The nanobody covers a mostly β-strand surface on FlhE, a flagellar protein from Yersinia enterocolitica. The patch mixes charged and polar side chains with hydrophobic ones and takes in a few neighboring loop residues. All structures and binding outcomes here are predicted by computation, and none comes from an experiment.

FlhE sequence: SGSWVADDIGITQSVRGVAISAKPLQSPVALAQDNARIVSISWRYQLMSAAPDGLQVKLCTPTRCMPLEGGSGLSRGLAGEAAATQLTFIYFIAGKGRVNPPLQVINHQVIVNYR

Starting nanobody: QVQLQESGGGLVQPGSSLRLSCAASGFTFSLYMMHWVRQAPGKGPEWVSIISSSNGRANYATSVKGRFSISRDNPSKTLYLQMNSLRPEDSAVYYCARDRPLPSGLIPPLDAVDYRGQGTQVTVSS

This is the structural model for those sequences.
Amino acid sequence: SGSWVADDIGITQSVRGVAISAKPLQSPVALAQDNARIVSISWRYQLMSAAPDGLQVKLCTPTRCMPLEGGSGLSRGLAGEAAATQLTFIYFIAGKGRVNPPLQVINHQVIVNYR
Amino acid sequence: QVQLQESGGGLVQPGSSLRLSCAASGFTFSLYMMHWVRQAPGKGPEWVSIISSSNGRANYATSVKGRFSISRDNPSKTLYLQMNSLRPEDSAVYYCARDRPLPSGLIPPLDAVDYRGQGTQVTVSS
Repeated sequence: SGSWVADDIGITQSVRGVAISAKPLQSPVALAQDNARIVSISWRYQLMSAAPDGLQVKLCTPTRCMPLEGGSGLSRGLAGEAAATQLTFIYFIAGKGRVNPPLQVINHQVIVNYR
Repeated sequence: QVQLQESGGGLVQPGSSLRLSCAASGFTFSLYMMHWVRQAPGKGPEWVSIISSSNGRANYATSVKGRFSISRDNPSKTLYLQMNSLRPEDSAVYYCARDRPLPSGLIPPLDAVDYRGQGTQVTVSS
């Protein structure tokens, strides 16, 4: 068992209806076990200003995604995925037109608990 | 007993450069995102920059983007701010600050800080 932490700066989006994938996160160090599996993920994303109406955020492995609500949380939605996987934050704002002020994601972070 | 100690401030002319340093102790520096924050007399605090813990990527306030560069050296537990093309409006006390561990989400960057140092004064005289 164990955990790993990763973070990165986020994205800027000024229009609705277009999903943006951030740069994938992965463990900064090699895991001791090749077959380790995710148990849970603590996550957060931090915005420069208030969340725009219609904001939808997901955290994805190459095979599936889980929705993120409220800017931070702890979830088992990716349990069973390989612990050494890449994780990608994806941001989408429902609707049409511009977002003012733009969505600015200052940073996002995961703590992956595995066994 | 988190400790953050800033240094490198001073009085300079407009257009000059300064490099600020922040020595960290009492926590595992390499696991935390780090910020620079500044506060001018009579004004509220202003977020300046953040640097990731894992890949050195950084984000900046619009007012300093292109002129300032944040960096870190994890082995020496030191955070830096290279400030170029300084302007009188950059005059402030500069603080390095540790990003709060989860959860902080929908909170503005200044509210995501859980510790900051005593600060170092930067004065740019016109």

Numbering runs sequentially along each chain, without an antibody scheme. At the start, the binder's CDR2 lies over FlhE's Asp7, Asp8 and Ile9, its framework Trp47 rests on FlhE's Met48 and Ile106, and its CDR3 reaches FlhE's Trp43 and Arg44. Each mutant is built on and compared with the best design so far, called the reference.

## Mutant 1: A112S

Ala112 in CDR3 has no steady contact with the target. With serine there, the model finds the nanobody slightly more likely to bind, and this becomes the reference. Ser112 only grazes FlhE's Arg44 and Gln46. A hydroxyl may suit these polar neighbors better than a methyl group does.

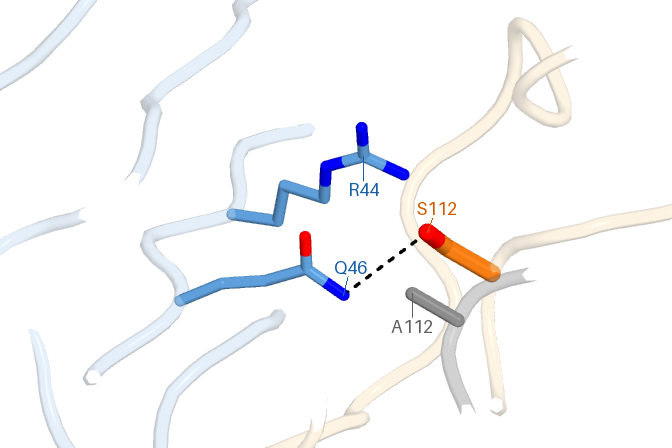
A112S near FlhE's Arg44 and Gln46, with the old side chain gray, the new one orange and target residues blue. The close-ups each come from a single predicted structure, whose polar contacts are dashed; the discussion ignores those that don't recur across predictions.

## Mutant 2: P101L

Pro101 in CDR3 lightly touches FlhE's Gln109 and Ile111. The leucine mutant is far more likely to bind, by the model, and is carried forward.

Leu101 itself only brushes the target's Val5 and Gln109, but its neighbor Leu102 gains packing against Gln109. Elsewhere, binder Asn59 loses a hydrogen bond. Since proline restricts the backbone, replacing it may let the loop seat Leu102 better.

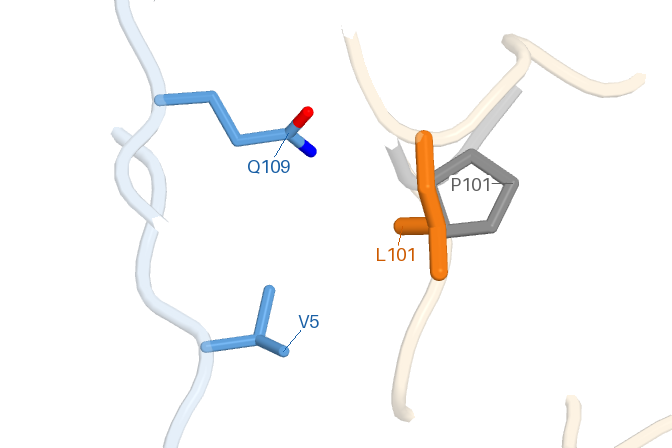
P101L beside FlhE's Val5 and Gln109.

## Mutant 3: N55R/L106N/D111S

Asn55 in CDR2 hydrogen-bonds to FlhE's Asp8. In CDR3, Leu106 lies against FlhE's Tyr45, Leu47, Gly70 and Gly71, while Asp111 has no steady partner. The model rates the combination slightly more likely to bind, so all three mutations stay.

Arg55 forms a salt bridge with the target's Asp8 and a hydrogen bond to its Pro24 backbone. Ser111 and the backbone of Asn106 both hydrogen-bond to the target's Gln46. The new charge pair is a plausible contributor, but this mutant cannot separate the three effects.

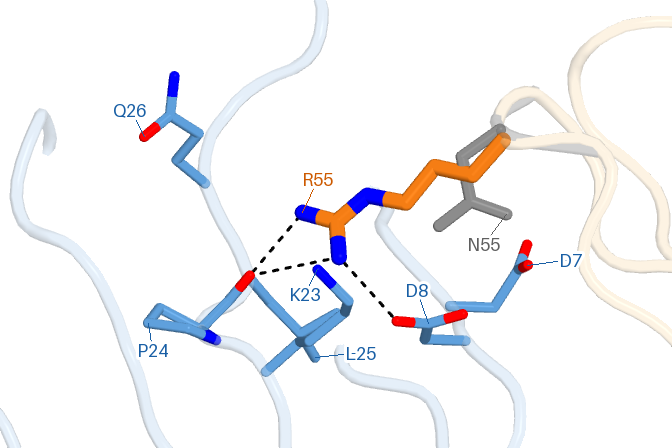
N55R with FlhE's Asp8, Pro24 and nearby residues.

## Mutant 4: I107G

Ile107 in CDR3 rests on FlhE's Leu47, Ser49 and Ala50. Removing its side chain leaves the nanobody about as likely to bind in the model, and the reference stands. The backbones of binder Gly107 and Gly105 now hydrogen-bond to the target's Gln46, perhaps offsetting the lost packing.

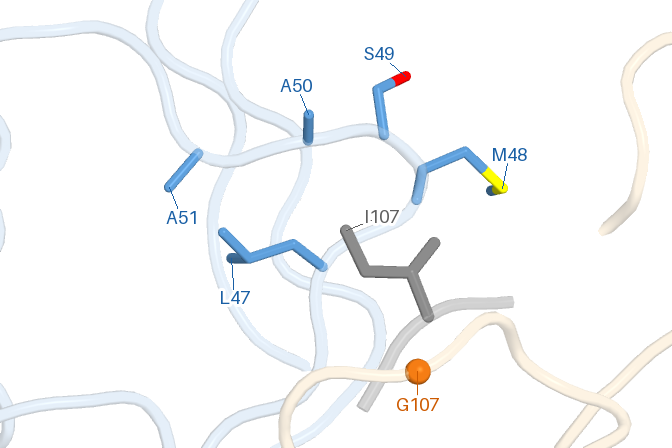
I107G alongside FlhE's Leu47 through Ala51.

## Mutant 5: R57L/A58H/L102W

In CDR2, Arg57 forms a salt bridge with FlhE's Asp8 and leans on its Ile9 and Lys23, while Ala58 grazes that same Ile9. Leu102 in CDR3 nestles against FlhE's Ser42, Trp43, Arg44, Gln109 and Ile111. By the model, this mutant is far less likely to bind, and it is dropped.

No reliable binding pose emerges, so there are no new contacts to interpret. Losing a salt bridge or adding bulky rings could each be responsible.

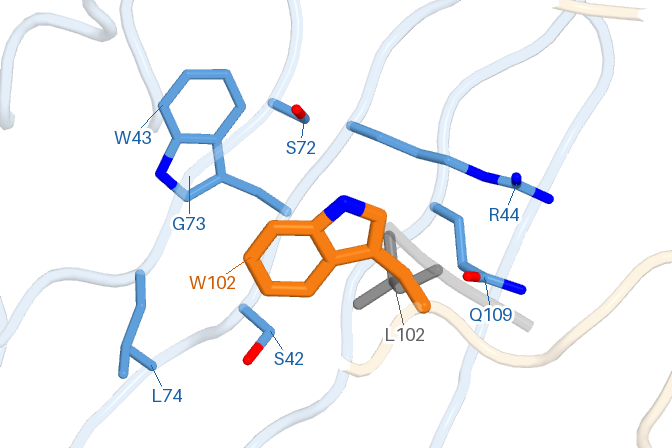
L102W, one of the three mutations, with FlhE residues including Ser42, Trp43, Arg44 and Gln109.

## Mutant 6: N106L

Asn106 in CDR3, whose backbone hydrogen-bonds to FlhE's Gln46, goes back to leucine. The predicted likelihood of binding hardly moves, so the reference keeps asparagine.

Leu106 again covers the target's Tyr45, Leu47, Gly70 and Gly71, and it makes a backbone hydrogen bond with Leu47. The two arrangements seem interchangeable, which suggests that mutant 3 owed its small gain to N55R, D111S or both.

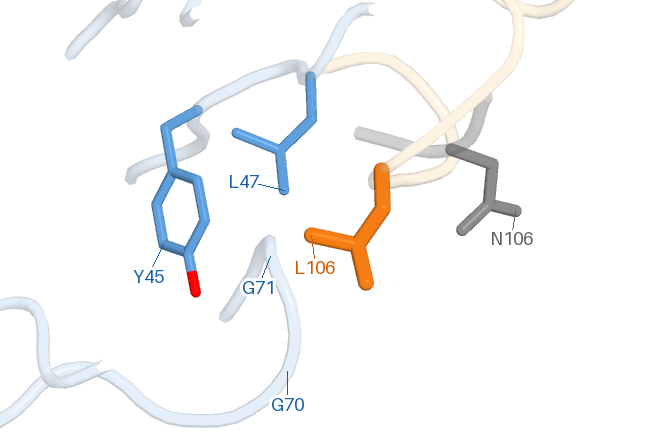
N106L with FlhE's Tyr45, Leu47, Gly70 and Gly71.

## Mutant 7: P103H

Pro103 in CDR3 makes only glancing contact with FlhE's Arg44 and Ser72. Histidine makes binding far less likely in the model and is not kept.

His103 packs against the target's Arg44 and hydrogen-bonds to it, and its backbone bonds to Ser72. Next door, however, binder Leu102 loses its packing with FlhE's Ser42 and Trp43. Proline probably holds the loop in a shape that positions Leu102, which would outweigh the new hydrogen bonds.

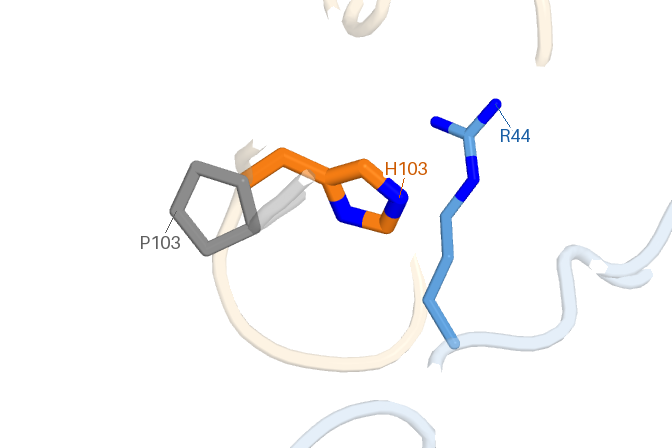
P103H next to FlhE's Arg44.

## Mutant 8: L102K

Leu102 sits against FlhE's Ser42, Trp43, Arg44, Gln109 and Ile111, and its backbone hydrogen-bonds to Gln109. The model judges the lysine mutant far less likely to bind, leaving the reference unchanged.

Lys102 merely skims the target's Arg44, Gln109 and Ile111. A charged group is costly to bury, and a positive one may also be repelled by Arg44.

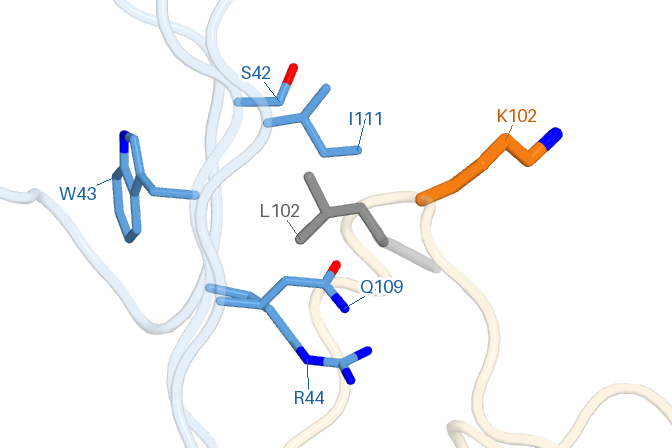
L102K among FlhE's Ser42, Trp43, Arg44, Gln109 and Ile111.

## Mutant 9: M33S/I50Y/S53R

Met33 in CDR1 contacts FlhE's Asp7, Asn107 and Gln109. In CDR2, Ile50 also rests on Asn107, and Ser53 hydrogen-bonds to Asp7 through both side chain and backbone. Together the mutations make predicted binding far less likely, and none is retained.

Tyr50 hydrogen-bonds to the target's Asp7 and packs against its Ile9, Ile106 and Asn107. Arg53 forms a salt bridge with Asp7, which Ser33 scarcely reaches. Meanwhile, binder Arg55 loses its links to FlhE's Asp8 and Pro24. The larger residues may displace CDR2, or the methionine's packing may be missed, but no single mutation can be blamed.

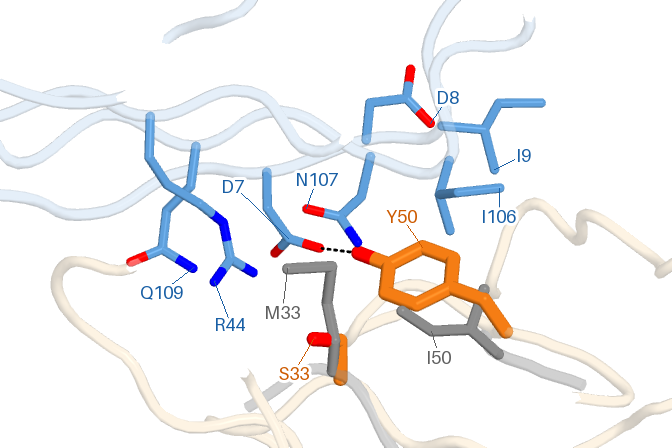
I50Y and M33S with FlhE residues including Asp7, Ile9, Ile106, Asn107 and Gln109.

## Mutant 10: A58G

Ala58 in CDR2 is in faint contact with FlhE's Ile9. The glycine version comes out slightly more likely to bind in the model and becomes the reference.

Gly58 touches Ile9 just as lightly, while binder Ser52 gains packing against the target's Asp8. A more flexible backbone may help CDR2 settle onto this strand.

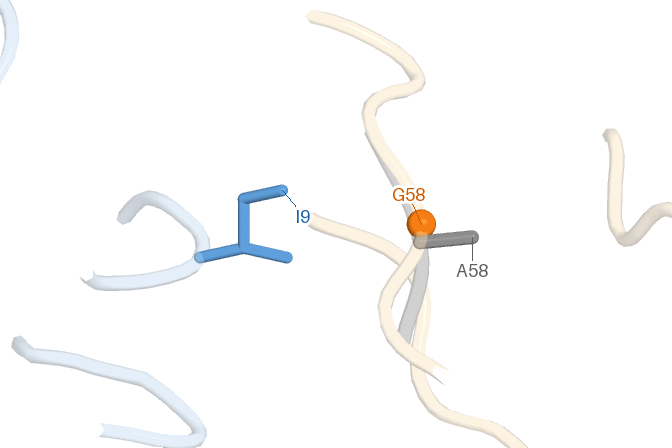
A58G near FlhE's Ile9.

## Mutant 11: N106G

In the current reference, Asn106 only brushes FlhE's Tyr45, Leu47 and Gly71. Glycine is about equally likely to bind, by the model, and is not adopted.

Gly106 grazes the target's Gln46, and binder Pro103 settles against the target's Ser72. With leucine, asparagine and glycine faring alike, this side chain appears to matter little.

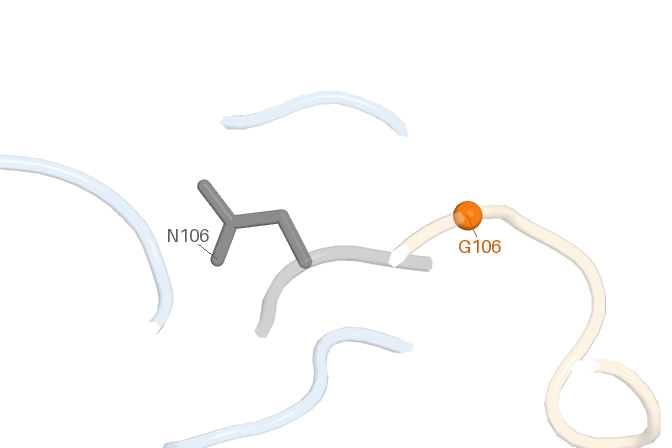
N106G, with the old binder laid onto the new pose and no FlhE residue close enough to draw.

## Mutant 12: L102W

This time tryptophan is the only mutation, replacing the Leu102 that lies against FlhE's Ser42, Trp43, Arg44, Gln109 and Ile111. Binding becomes far less likely according to the model, so leucine stays.

Trp102 keeps the packing with Ser42 and Ile111 but loses the rest, along with the backbone hydrogen bond to Gln109. The rigid indole is probably too large to sit as leucine does. This mutation could have been enough to explain mutant 5, though that does not clear the other two.

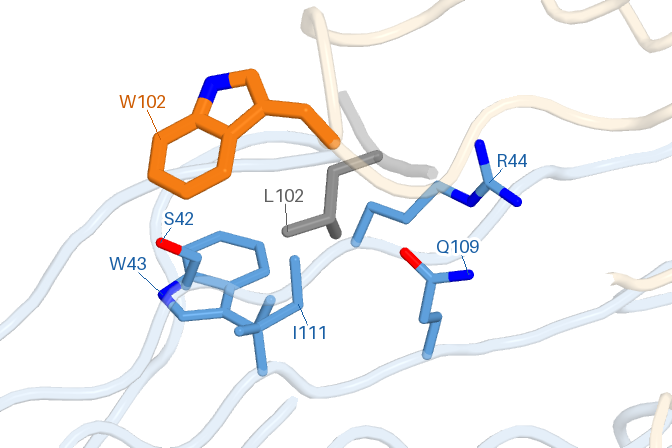
L102W with FlhE's Ser42, Trp43, Arg44, Gln109 and Ile111.

## Mutant 13: N59M

Asn59 in CDR2 leans on FlhE's Ile9 and hydrogen-bonds to the backbone of its Ile106. The model sees essentially no change in the likelihood of binding, and the reference holds. Met59 packs against both isoleucines, apparently an even trade of a hydrogen bond for hydrophobic contact.

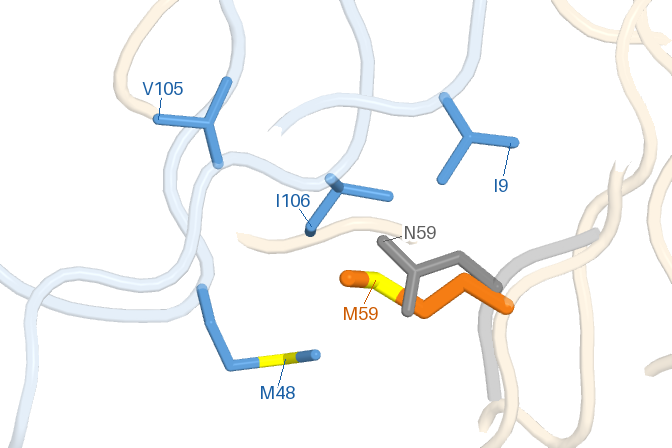
N59M with FlhE's Ile9, Met48, Val105 and Ile106.

## Mutant 14: L102D

Aspartate replaces Leu102, which spans FlhE's Ser42 to Arg44 on one strand and Gln109 and Ile111 on another. The mutant is less likely to bind, by the model, and is set aside.

Asp102 has only marginal contact with the target's Arg44, Gln109 and Ile111, and forms no salt bridge. Lost nonpolar packing is the likely cost. A charge opposite to that of Arg44 might explain why the drop is milder than with lysine.

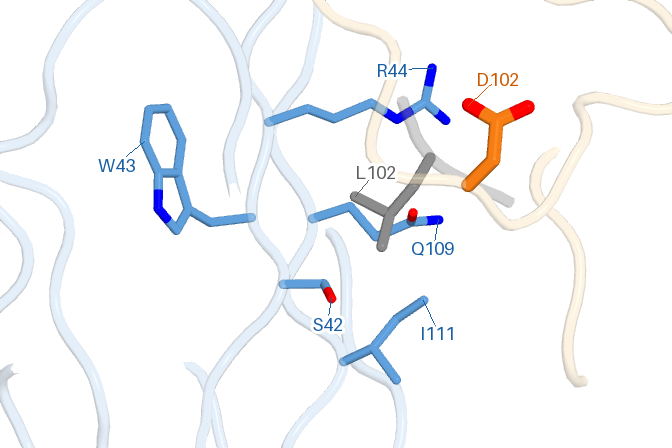
L102D beside FlhE's Ser42, Trp43, Arg44, Gln109 and Ile111.

## Mutant 15: S54L

Ser54 in CDR2 just reaches FlhE's Pro28. With leucine, predicted binding is about as likely as before, so serine remains. Leu54 does pack against Pro28, but extra contact with this target loop seems to add little.

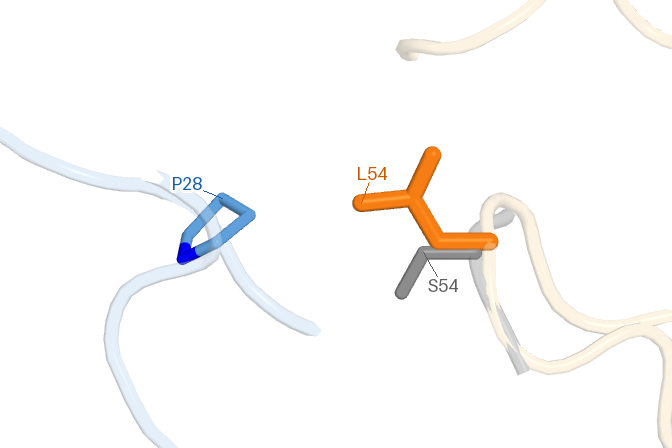
S54L next to FlhE's Pro28.

## Mutant 16: L31I/P103L/P108R

Leu31 in CDR1 rests on FlhE's Val5. In CDR3, Pro103 grazes FlhE's Arg44 and Ser72, and the Pro108 backbone hydrogen-bonds to its Gln46. The model finds this combination less likely to bind, and it is not carried forward.

Ile31 only brushes the target's Val5 and Asp7, while Arg108 keeps the backbone bond. Leu103 packs against the target's Arg44 and bonds to Ser72 through its backbone, but binder Leu102 loses packing with Trp43, Arg44 and Gln109. The resemblance to P103H makes P103L a suspect, although its effect is not isolated.

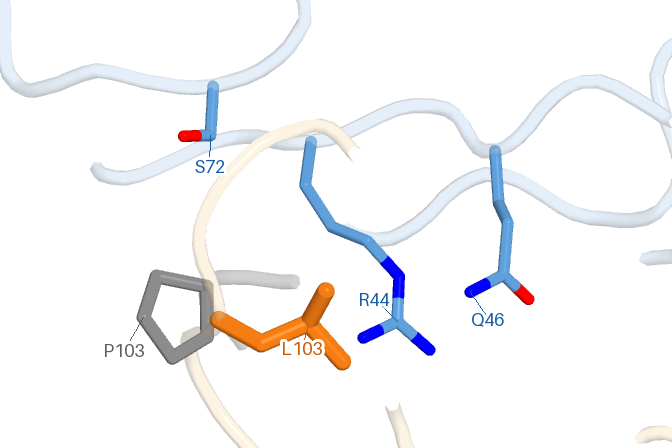
P103L with FlhE's Arg44, Gln46 and Ser72.

## Mutant 17: S111L

Ser111 in CDR3 lightly touches FlhE's Gln46 in the reference. Leucine makes the nanobody less likely to bind in the model, so serine is kept.

Leu111 finds no steady partner on the target. A small polar residue may suit this spot better, but the contacts do not really explain the drop.

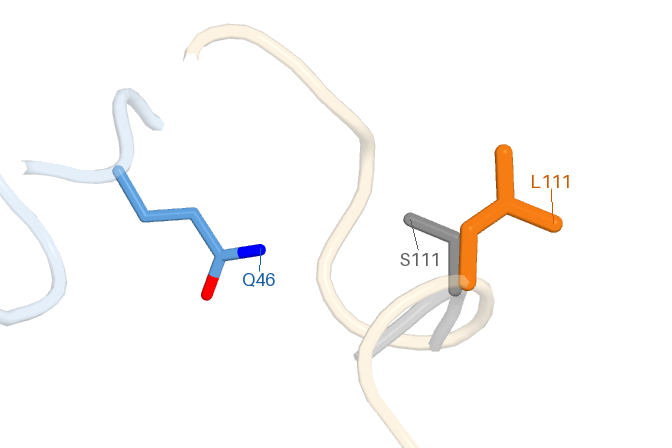
S111L near FlhE's Gln46.

## What the predictions favor

The best design of the series is mutant 10, which carries N55R/A58G/P101L/L106N/D111S/A112S. By the model it is far more likely to bind than the starting nanobody, and its interface is predicted with confidence.

Final sequence: QVQLQESGGGLVQPGSSLRLSCAASGFTFSLYMMHWVRQAPGKGPEWVSIISSSRGRGNYATSVKGRFSISRDNPSKTLYLQMNSLRPEDSAVYYCARDRLLPSGNIPPLSSVDYRGQGTQVTVSS

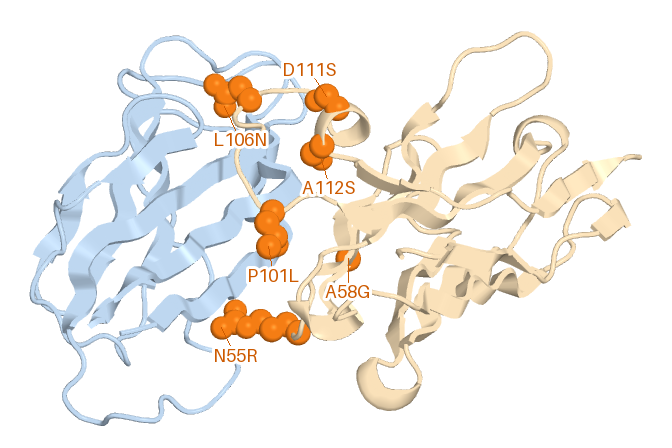
The whole final complex, with FlhE pale blue, the nanobody pale orange and the side chains that differ from the start as orange spheres.

The clearest predicted preference is for leucine at binder position 102, lying across FlhE's Ser42, Trp43, Arg44, Gln109 and Ile111. Its neighbors seem to matter by positioning it: leucine is favored over proline at 101, whereas proline is favored at 103. Nearby, binder Asp99 forms a salt bridge with the target's Arg44, and the backbone at 107 and 108 hydrogen-bonds to the target's Gln46.

At FlhE's acidic Asp7 and Asp8, the favored design offers hydrogen bonds and positive charge from Ser53, Arg55 and Arg57. Its hydrophobic Met33, Trp47 and Ile50 cover the area around the target's Ile106 and Asn107. These residues were changed only in groups or not at all, so their individual roles are less certain. The predictions also lean toward small residues at Gly58, Ser111 and Ser112, and are indifferent to the substitutions tried at 54, 59, 106 and 107.

The predictions argue against a charge or a bulky ring at binder position 102, against replacing Pro103, and against leucine at 111. They also disfavor designs that add contacts while loosening Leu102 or breaking the salt bridge between binder Arg55 and FlhE's Asp8.